The target is a plasmid stabilization protein from unclassified Alphaproteobacteria. Its binding site is mostly helical, with a hydrophobic patch flanked by charged side chains.

Target sequence: MTVRVFASRLAKAETDEVEAFLEEHSPSAARRFVEAMARAYQLLSEHPDIGTMGDRPGTRRLVVGNYIVSYRRRGDNVEIFAVRDARRRDARF

Starting nanobody sequence: QVQLQESGGGLVQAGDSLRLSCAASGRTFGLYVMGWFRQAPGKEREFVAASDGGTRYADSVKGRFTISRNNAKNTVYLQMNSLKPEDTAVYYCVAVRYPTRDTITEASGYDYWGQGTQVTVSS

Predicted structure:
């Protein structure tokens, strides 16, 4: 009943960049981000349709703190394909 | 972006103890879930233990194995007591940043794997 959640190579790199930025500037914010992302992974594994519809057909978005997690269903899996700052123009997907 | 290095394996007799260590290194060194899997000859990789804020153990090792962690050194340990011949395997250190509850005990839930260390328990 649950689905596997994974991130694309690009989304992994984006996530790593956010983590590194937060760890450098605010370790407590980095911890909160990691915990929120972990909860998001679990939530998507249980409820893959919970996000709002994204800009392209078949895509969805989930807000995680100050970031937007963009994902799609891929067979029995959920693929996270972008993690972007919600306050920036390029975070829309 | 994480490299994992195991140490502490060896040949021991049934009833003996061993302590495995695994150090994580790399640029994004930080908050990872770390754990241990093992693989006996001719068998699939099997979950042993994980440290994700709490601890989780395979039923076959509960009460005999203890996972612990030094967060300052980003190192995880596996204390293995009362070893049995069926504990003979290659032991792999594993890590992942974002597990789900259902993937903590599955090999596919871990992004990073060490090279493995052999533990052999003779009777």
């Amino acid at each position: 009943m649950t689905v596997r959640v994974f991130a694309s190579r690009l989304a992994k790199a984006e996530t790593d960049e956010v983590e590194a930025f937060l760890e450098e500037h605010s370790p407590s914010a980095a911890r909160r981000f990691v915990e929120a992302m972990a909860r998001a992974y679990q939530l998507l594994s249980e409820h893959p349709d919970i996000g709002t519809m994204g800009d392209r057909p078949g895509t969805r978005r989930l807000v995680v703190g100050n970031y937007i997690v963009s994902y799609r269903r891929r067979g029995d899996n959920v693929e996270i394909f972008a993690v972007r700052d919600a306050r920036r123009r390029d975070a829309r997907f | 972006q994480v490299q994992l290095q195991e140490s502490g394996g060896g040949l021991v007799q049934a009833g003996d103890s061993l302590r495995l260590s695994c150090a994580a290194s790399g640029r994004t060194f930080g908050l990872y879930v770390m754990g241990w899997f093992r693989q006996a000859p001719g068998k699939e990789r099997e979950f042993v233990a994980a440290s994700d804020g709490g601890t989780r153990y395979a039923d076959s090792v509960k009460g005999r194995f203890t996972i612990s962690r030094n967060n300052a050194k980003n190192t995880v340990y596996l204390q293995m007591n009362s070893l049995k011949p069926e504990d003979t395997a290659v032991y792999y250190c594993v890590a992942v940043r974002y597990p789900t509850r259902d993937t903590i005990t599955e090999a596919s839930g871990y992004d990073y794997w060490g090279q493995g260390t052999q533990v052999t328990v003779s009777s």

Residues are numbered sequentially along each chain, not by an antibody scheme. All structures and outcomes here come from computation, not from laboratory measurement. Substitutions are always in the binder, and each variant is compared with the parent sequence, the best design up to that point.

The first variant makes Y98F, D102E and D111Y in CDR3. Y98 lies across the hydrophobic patch, against target T15, E19, V34, M37, A38 and Y41, and hydrogen bonds to E19. Binder D102 hydrogen bonds to target T2, and D111 forms a salt bridge with target K12. Predicted binding is far weaker, and no reliable pose emerges. The missing hydroxyl at 98 and the lost charge at 111 could both contribute.

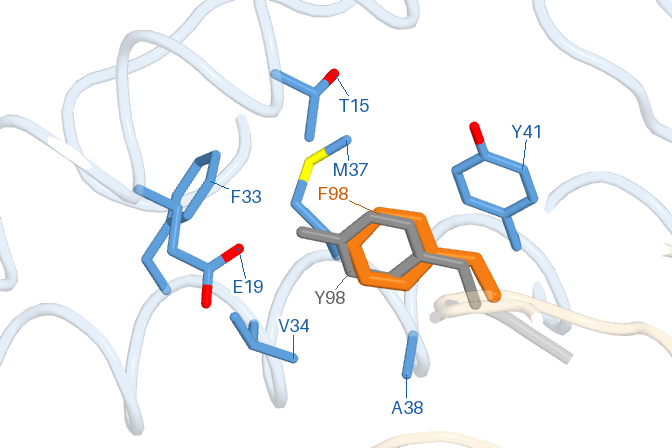
Y98F near target E19, M37 and Y41, with the old side chain gray, the new one orange and target residues blue. These views use one predicted model apiece and draw its polar contacts as dashes; the text counts only contacts that most of the models share.

Next come L31Q, R97K and Y98V. L31, in CDR1, touches target R31 and V34, while R97, like Y98, contacts target V34 and E19, forming a salt bridge with the latter. The variant ranks far worse and cannot be placed with confidence. Valine probably covers too little of the patch, though its effect is not isolated.

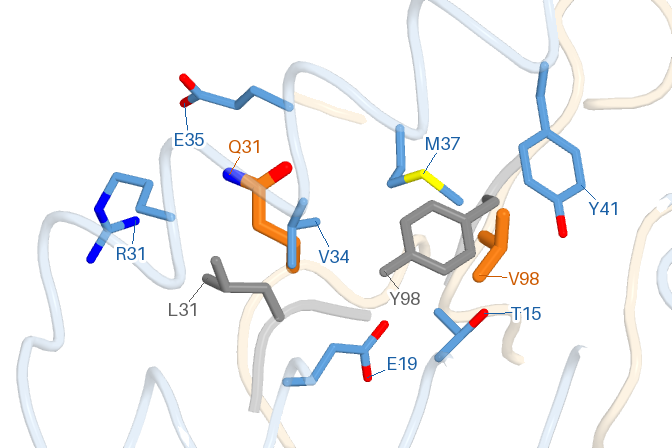
Y98V and L31Q laid onto the parent's pose, near target E19, R31 and V34.

The same positions, facing target R31, V34 and E19, receive L31M, R97V and Y98E. The modelled interface deteriorates sharply, leaving no dependable pose. Trading positive charge for negative beside E19 may turn attraction into repulsion.

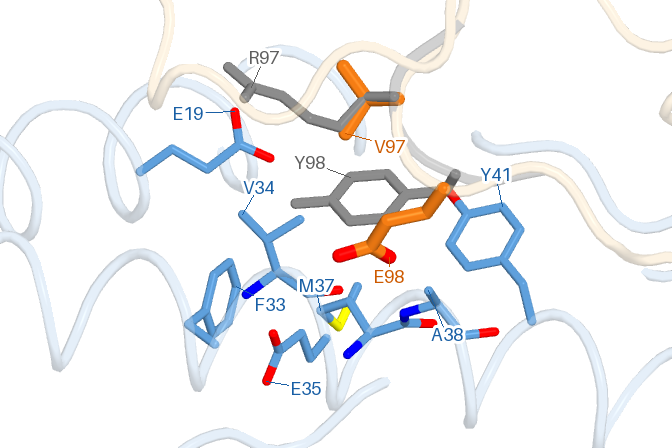
Y98E and R97V on the parent's pose, beside target E19, V34 and M37.

Y32K and D102A alter a CDR1 tyrosine with no lasting target contact and the aspartate hydrogen bonded to target T2. Predicted binding is stronger, and this becomes the parent sequence. K32 forms a salt bridge with target E35, while A102 only grazes T2. The new charge pair is a plausible reason, but removing the aspartate could also help.

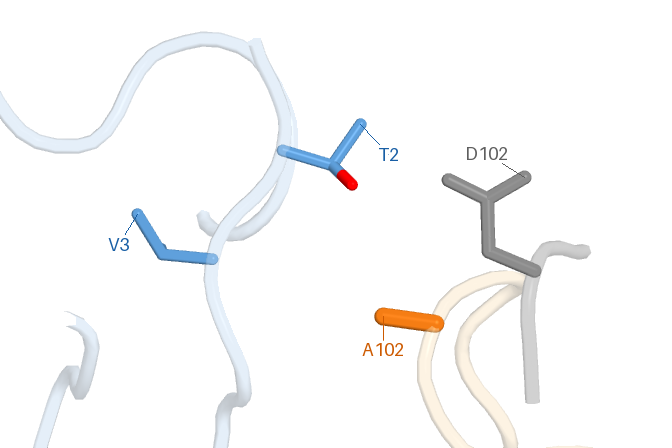
D102A beside target T2 and V3.

Y98V is now paired with T103I. Y98 spans the hydrophobic patch, and T103, further along CDR3, rests against target R4. The pair ranks far worse, with no convincing placement. Valine again seems a poor replacement for a broad ring, although isoleucine may add its own cost.

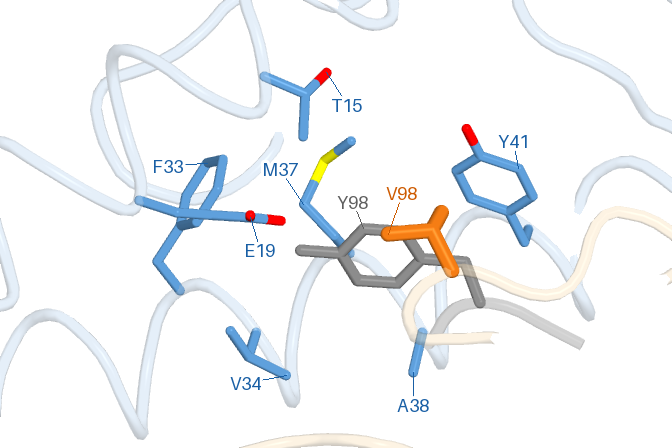
Y98V on the parent's pose, with target V34, M37 and Y41.

Another variant combines F29Y, Y98V and P99D. F29, in CDR1, sits against target A30, R31 and V34, while P99, next to Y98 on its patch, brushes target Y41 and Q42. Predicted binding is much weaker, and the pose is uncertain. Besides the lost ring at 98, replacing proline may loosen the loop.

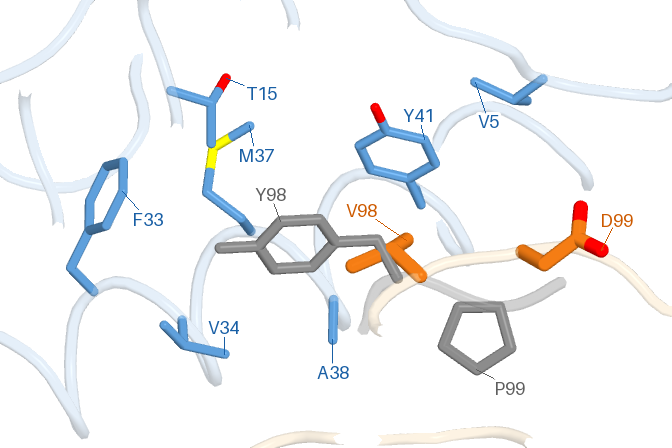
Y98V and P99D near target M37, A38 and Y41.

R97M and Y98Q replace the residues that share target E19 and V34. The modelled interface deteriorates badly, and no trustworthy pose remains. Methionine cannot form the salt bridge and glutamine offers little hydrophobic surface, so both are plausible causes.

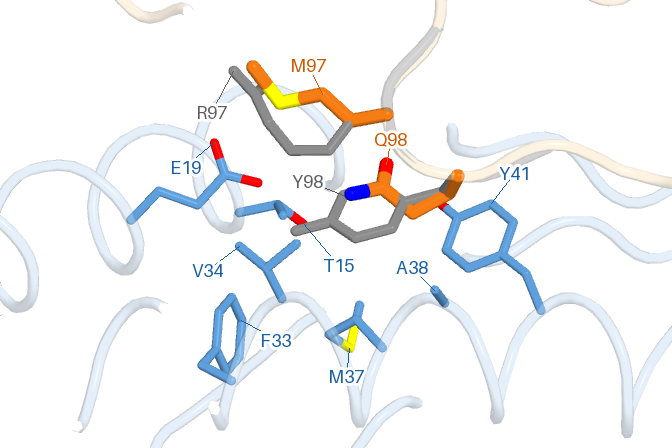
Y98Q and R97M on the parent's pose, near target E19, V34 and Y41.

F29I, R97Q and Y98S all change residues that touch target V34. This combination ranks far worse and has no reliable pose. It probably gives up too much aromatic packing, along with the charge that complements target E19.

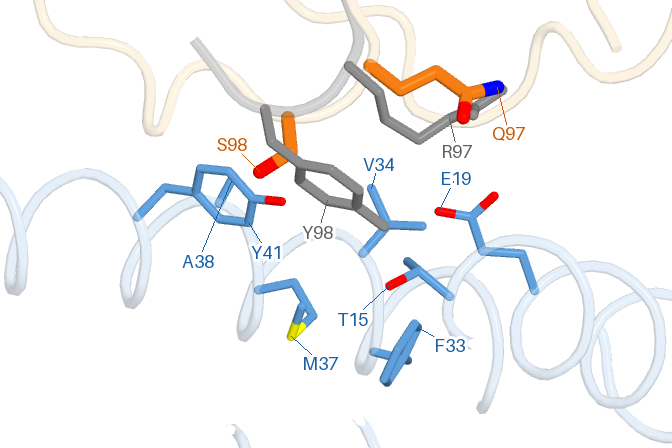
Y98S and R97Q on the parent's pose, facing target E19, V34 and M37.

The next substitutions are G30A in CDR1 and T100H and E106D in CDR3. G30 skims target V34, T100 lies against target V5, Y41 and S45, and E106 forms a salt bridge with target R4. Predicted binding is far weaker, with the binder's position unresolved. Histidine may crowd its site, or the shorter aspartate may struggle to reach R4.

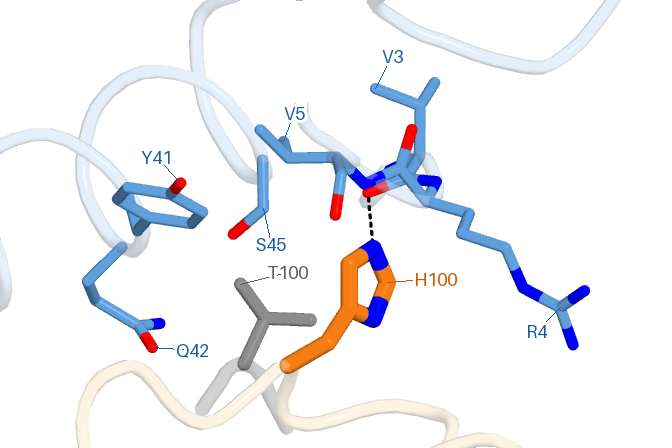
T100H among target V5, Y41, Q42 and S45.

K32E and P99N reverse the charge paired with target E35 and replace the proline that lightly touches target Y41 and Q42. The variant ranks worse. E32 settles against target V34, and N99 only grazes Y41. Binder R97 gains a salt bridge to target D16 but loses packing on E19 and V34. Repulsion from E35 or a changed loop shape could be responsible.

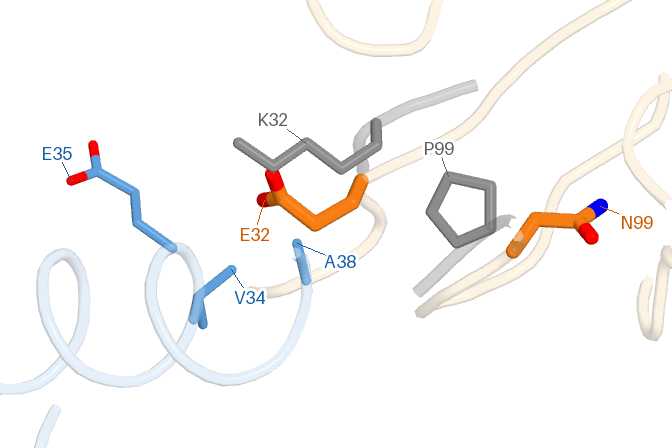
K32E and P99N with target V34, E35 and A38.

F29A, R97W and R101L replace the ring on target A30, R31 and V34 and the CDR3 arginines paired with target E19 and E46. The modelled interface deteriorates severely, without a credible pose. Removing both positive charges is probably costly, as is trimming the ring to a methyl group.

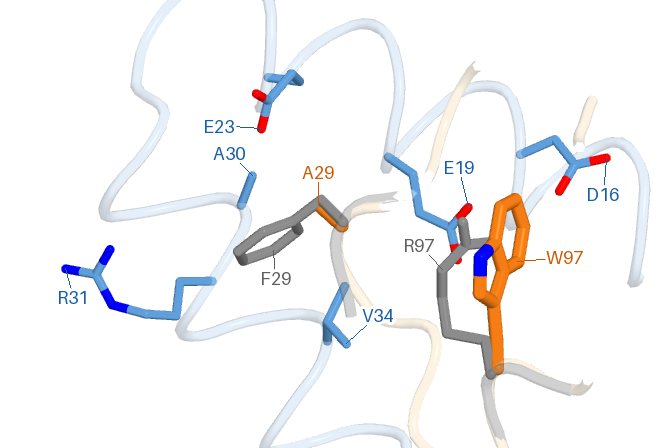
F29A and R97W on the parent's pose, near target E19, A30 and V34.

G30Y and V33A in CDR1 come next, with S108E in CDR3. G30 just reaches target V34, and the others have no steady partner in this parent. Predicted binding is stronger, and all three enter the parent sequence. Y30 packs against target V34 and E35, while E108 forms a salt bridge with target R4 and leans on target F6. A33 still has no steady contact. Packing and charge pairing are the likely benefits, though their shares cannot be separated.

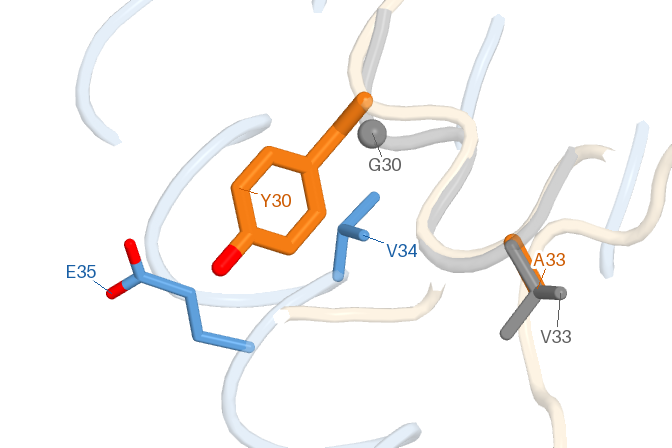
G30Y and V33A with target V34 and E35.

Y30S, D52G and R97K follow. Y30 covers target V34 and E35, D52 in CDR2 has no regular contact, and R97 pairs with target E19. The ranking is essentially unchanged, so the parent stays. S30 touches V34 and hydrogen bonds to E19, while K97 forms salt bridges with target D16 and E19. These polar contacts may offset lost packing.

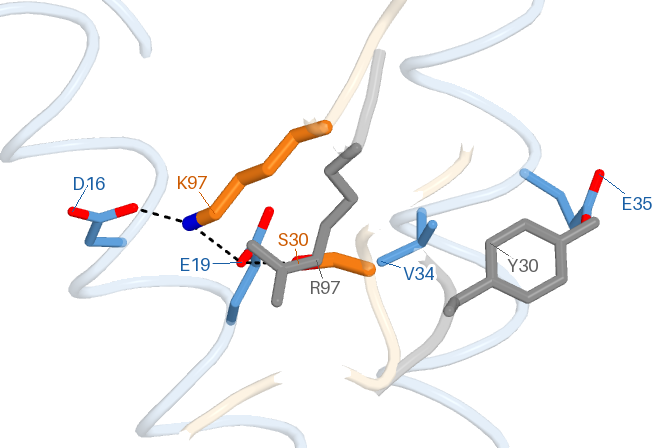
R97K and Y30S near target D16, E19, V34 and E35.

R27Q and T103P change a CDR1 arginine hydrogen bonded to the backbone of target D16 and the threonine on target R4. The result ranks far worse, and the pose shifts. Q27 hydrogen bonds to target E23 and the E19 backbone, but P103 hardly reaches R4, and binder Y98 loses its packing on target V34. Proline may distort CDR3, or R27 may help hold the original orientation.

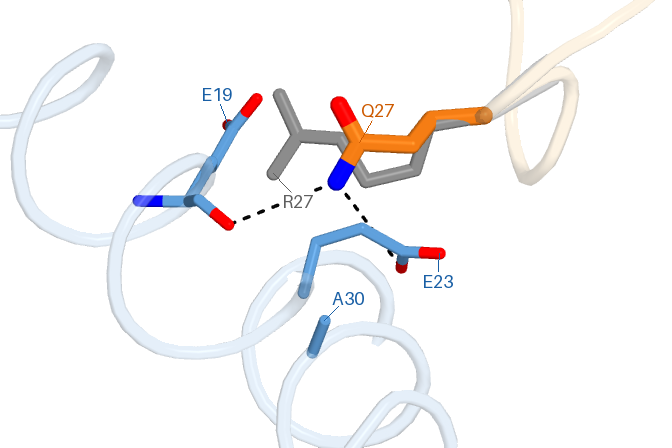
R27Q near target E19, E23 and A30, with the parent laid onto the variant's pose.

Y98L and R101L replace the ring on the hydrophobic patch and the arginine engaging target Q42 and E46. Predicted binding is much weaker. The nanobody adopts a different pose, with L98 against target A7 and Y41 and L101 against target F6. Hydrophobicity alone apparently cannot replace the original shapes and polar contacts.

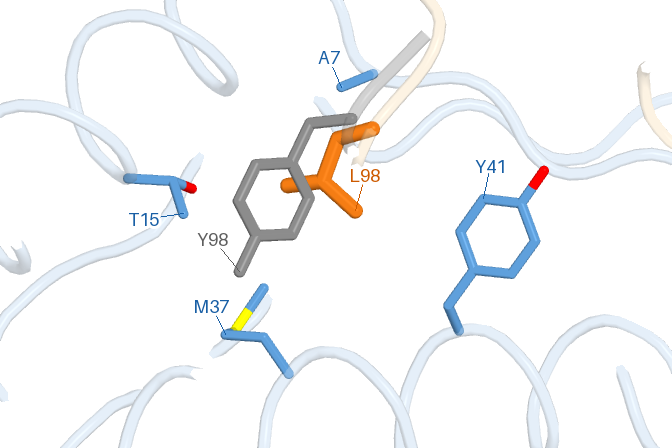
Y98L near target A7, M37 and Y41, with the parent laid onto the variant's pose.

Y30E, Y98H and E106F alter the ring on target V34 and E35, the ring across the hydrophobic patch, and an acid paired with target R4. The modelled interface deteriorates greatly, with no clear pose. An acid near E35, a more polar ring and a missing salt bridge could all contribute.

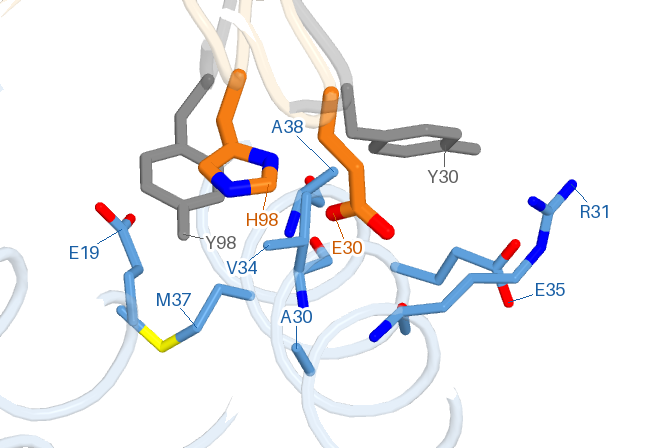
Y98H and Y30E on the parent's pose, beside target E19, V34 and E35.

In the combination D52G, R97K and A107P, only R97 starts with steady contacts, to target E19 and V34. Predicted binding is about the same, and the parent is kept. K97 again pairs with target D16 and E19, while G52 and P107 stay unengaged. Contacts gained by binder Y30 may balance those lost by F29 and Y98.

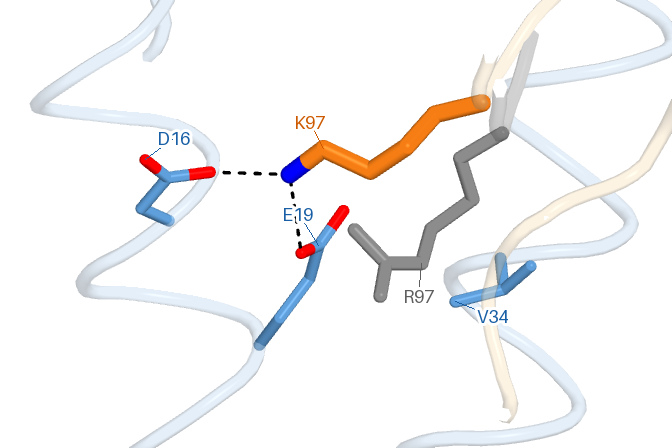
R97K beside target D16, E19 and V34.

Y30H and R97E change residues that touch target V34, with R97 also paired to target E19. This variant ranks far worse and lacks a dependable pose. Since lysine can be tolerated at 97, charge reversal is the leading suspect, although histidine's role is unknown.

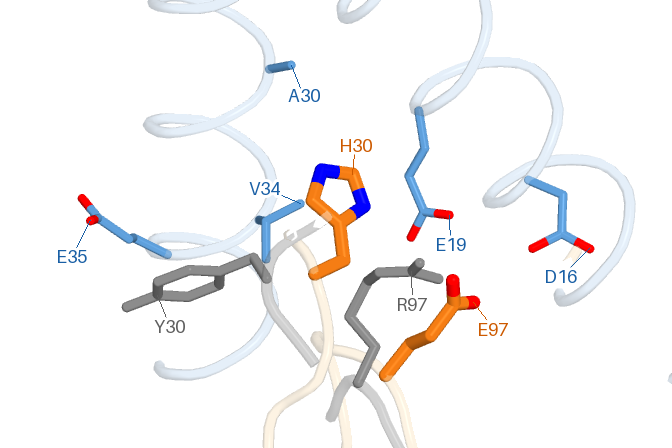
Y30H and R97E on the parent's pose, near target D16, E19 and V34.

Y30R, R101S and E108S replace the ring on target V34 and E35, the arginine at target Q42 and E46, and the glutamate at target R4 and F6. Predicted binding is weaker. R30 forms a salt bridge with E35 and S101 hydrogen bonds to Q42, but S108 makes no steady contact. The lost charge pairs with target E46 and R4 seem to outweigh the new one.

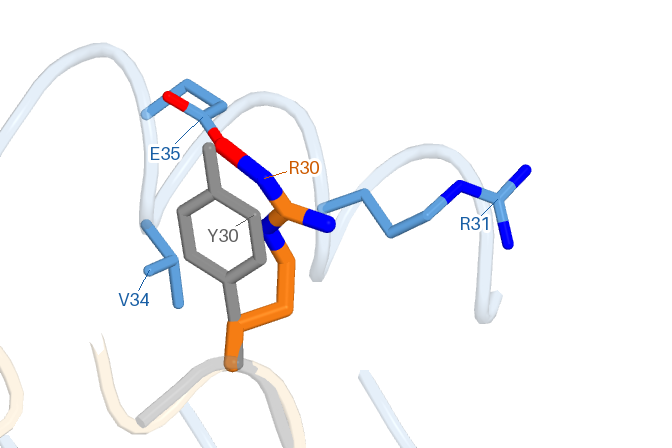
Y30R beside target R31, V34 and E35.

The best design overall carries G30Y, Y32K, V33A, D102A and S108E. It ranks far better than the start, with moderate confidence in its predicted interface.

Final sequence: QVQLQESGGGLVQAGDSLRLSCAASGRTFYLKAMGWFRQAPGKEREFVAASDGGTRYADSVKGRFTISRNNAKNTVYLQMNSLKPEDTAVYYCVAVRYPTRATITEAEGYDYWGQGTQVTVSS

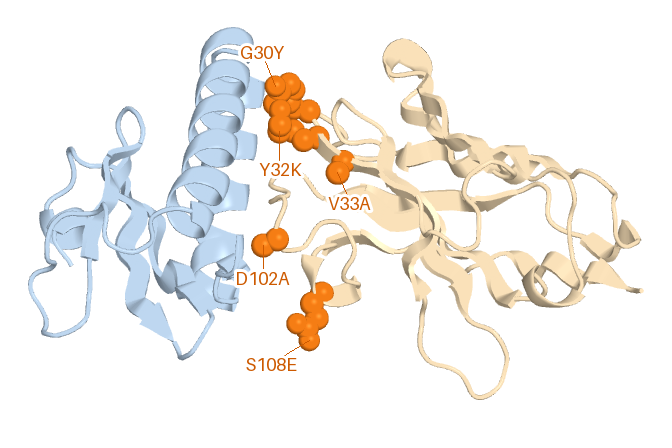
The final complex, with the target pale blue, the binder pale orange and substituted side chains as orange spheres.

The predictions favor a tyrosine at binder position 98, spread over target V34, M37, A38 and Y41 and hydrogen bonded to E19. Every variant replacing it ranks far worse, although none changes it alone. Binder F29 and Y30 extend the packing around target V34, with some tolerance for serine at 30, and compact T100 fits against target Y41 and S45.

Around this core, the predictions favor complementary charges: arginine or lysine at binder 97 for target E19, R101 for target E46, glutamates at 106 and 108 for target R4, and D111 for target K12. Binder R27 hydrogen bonds to the backbone of target D16. Lysine appears preferable to glutamate at binder 32, though in the final model it rests on target A38 instead of pairing with E35. The changes to avoid, judging from these combined substitutions, are shrinking the central ring, placing acids opposite target E19 or E35, and removing the surrounding salt bridges.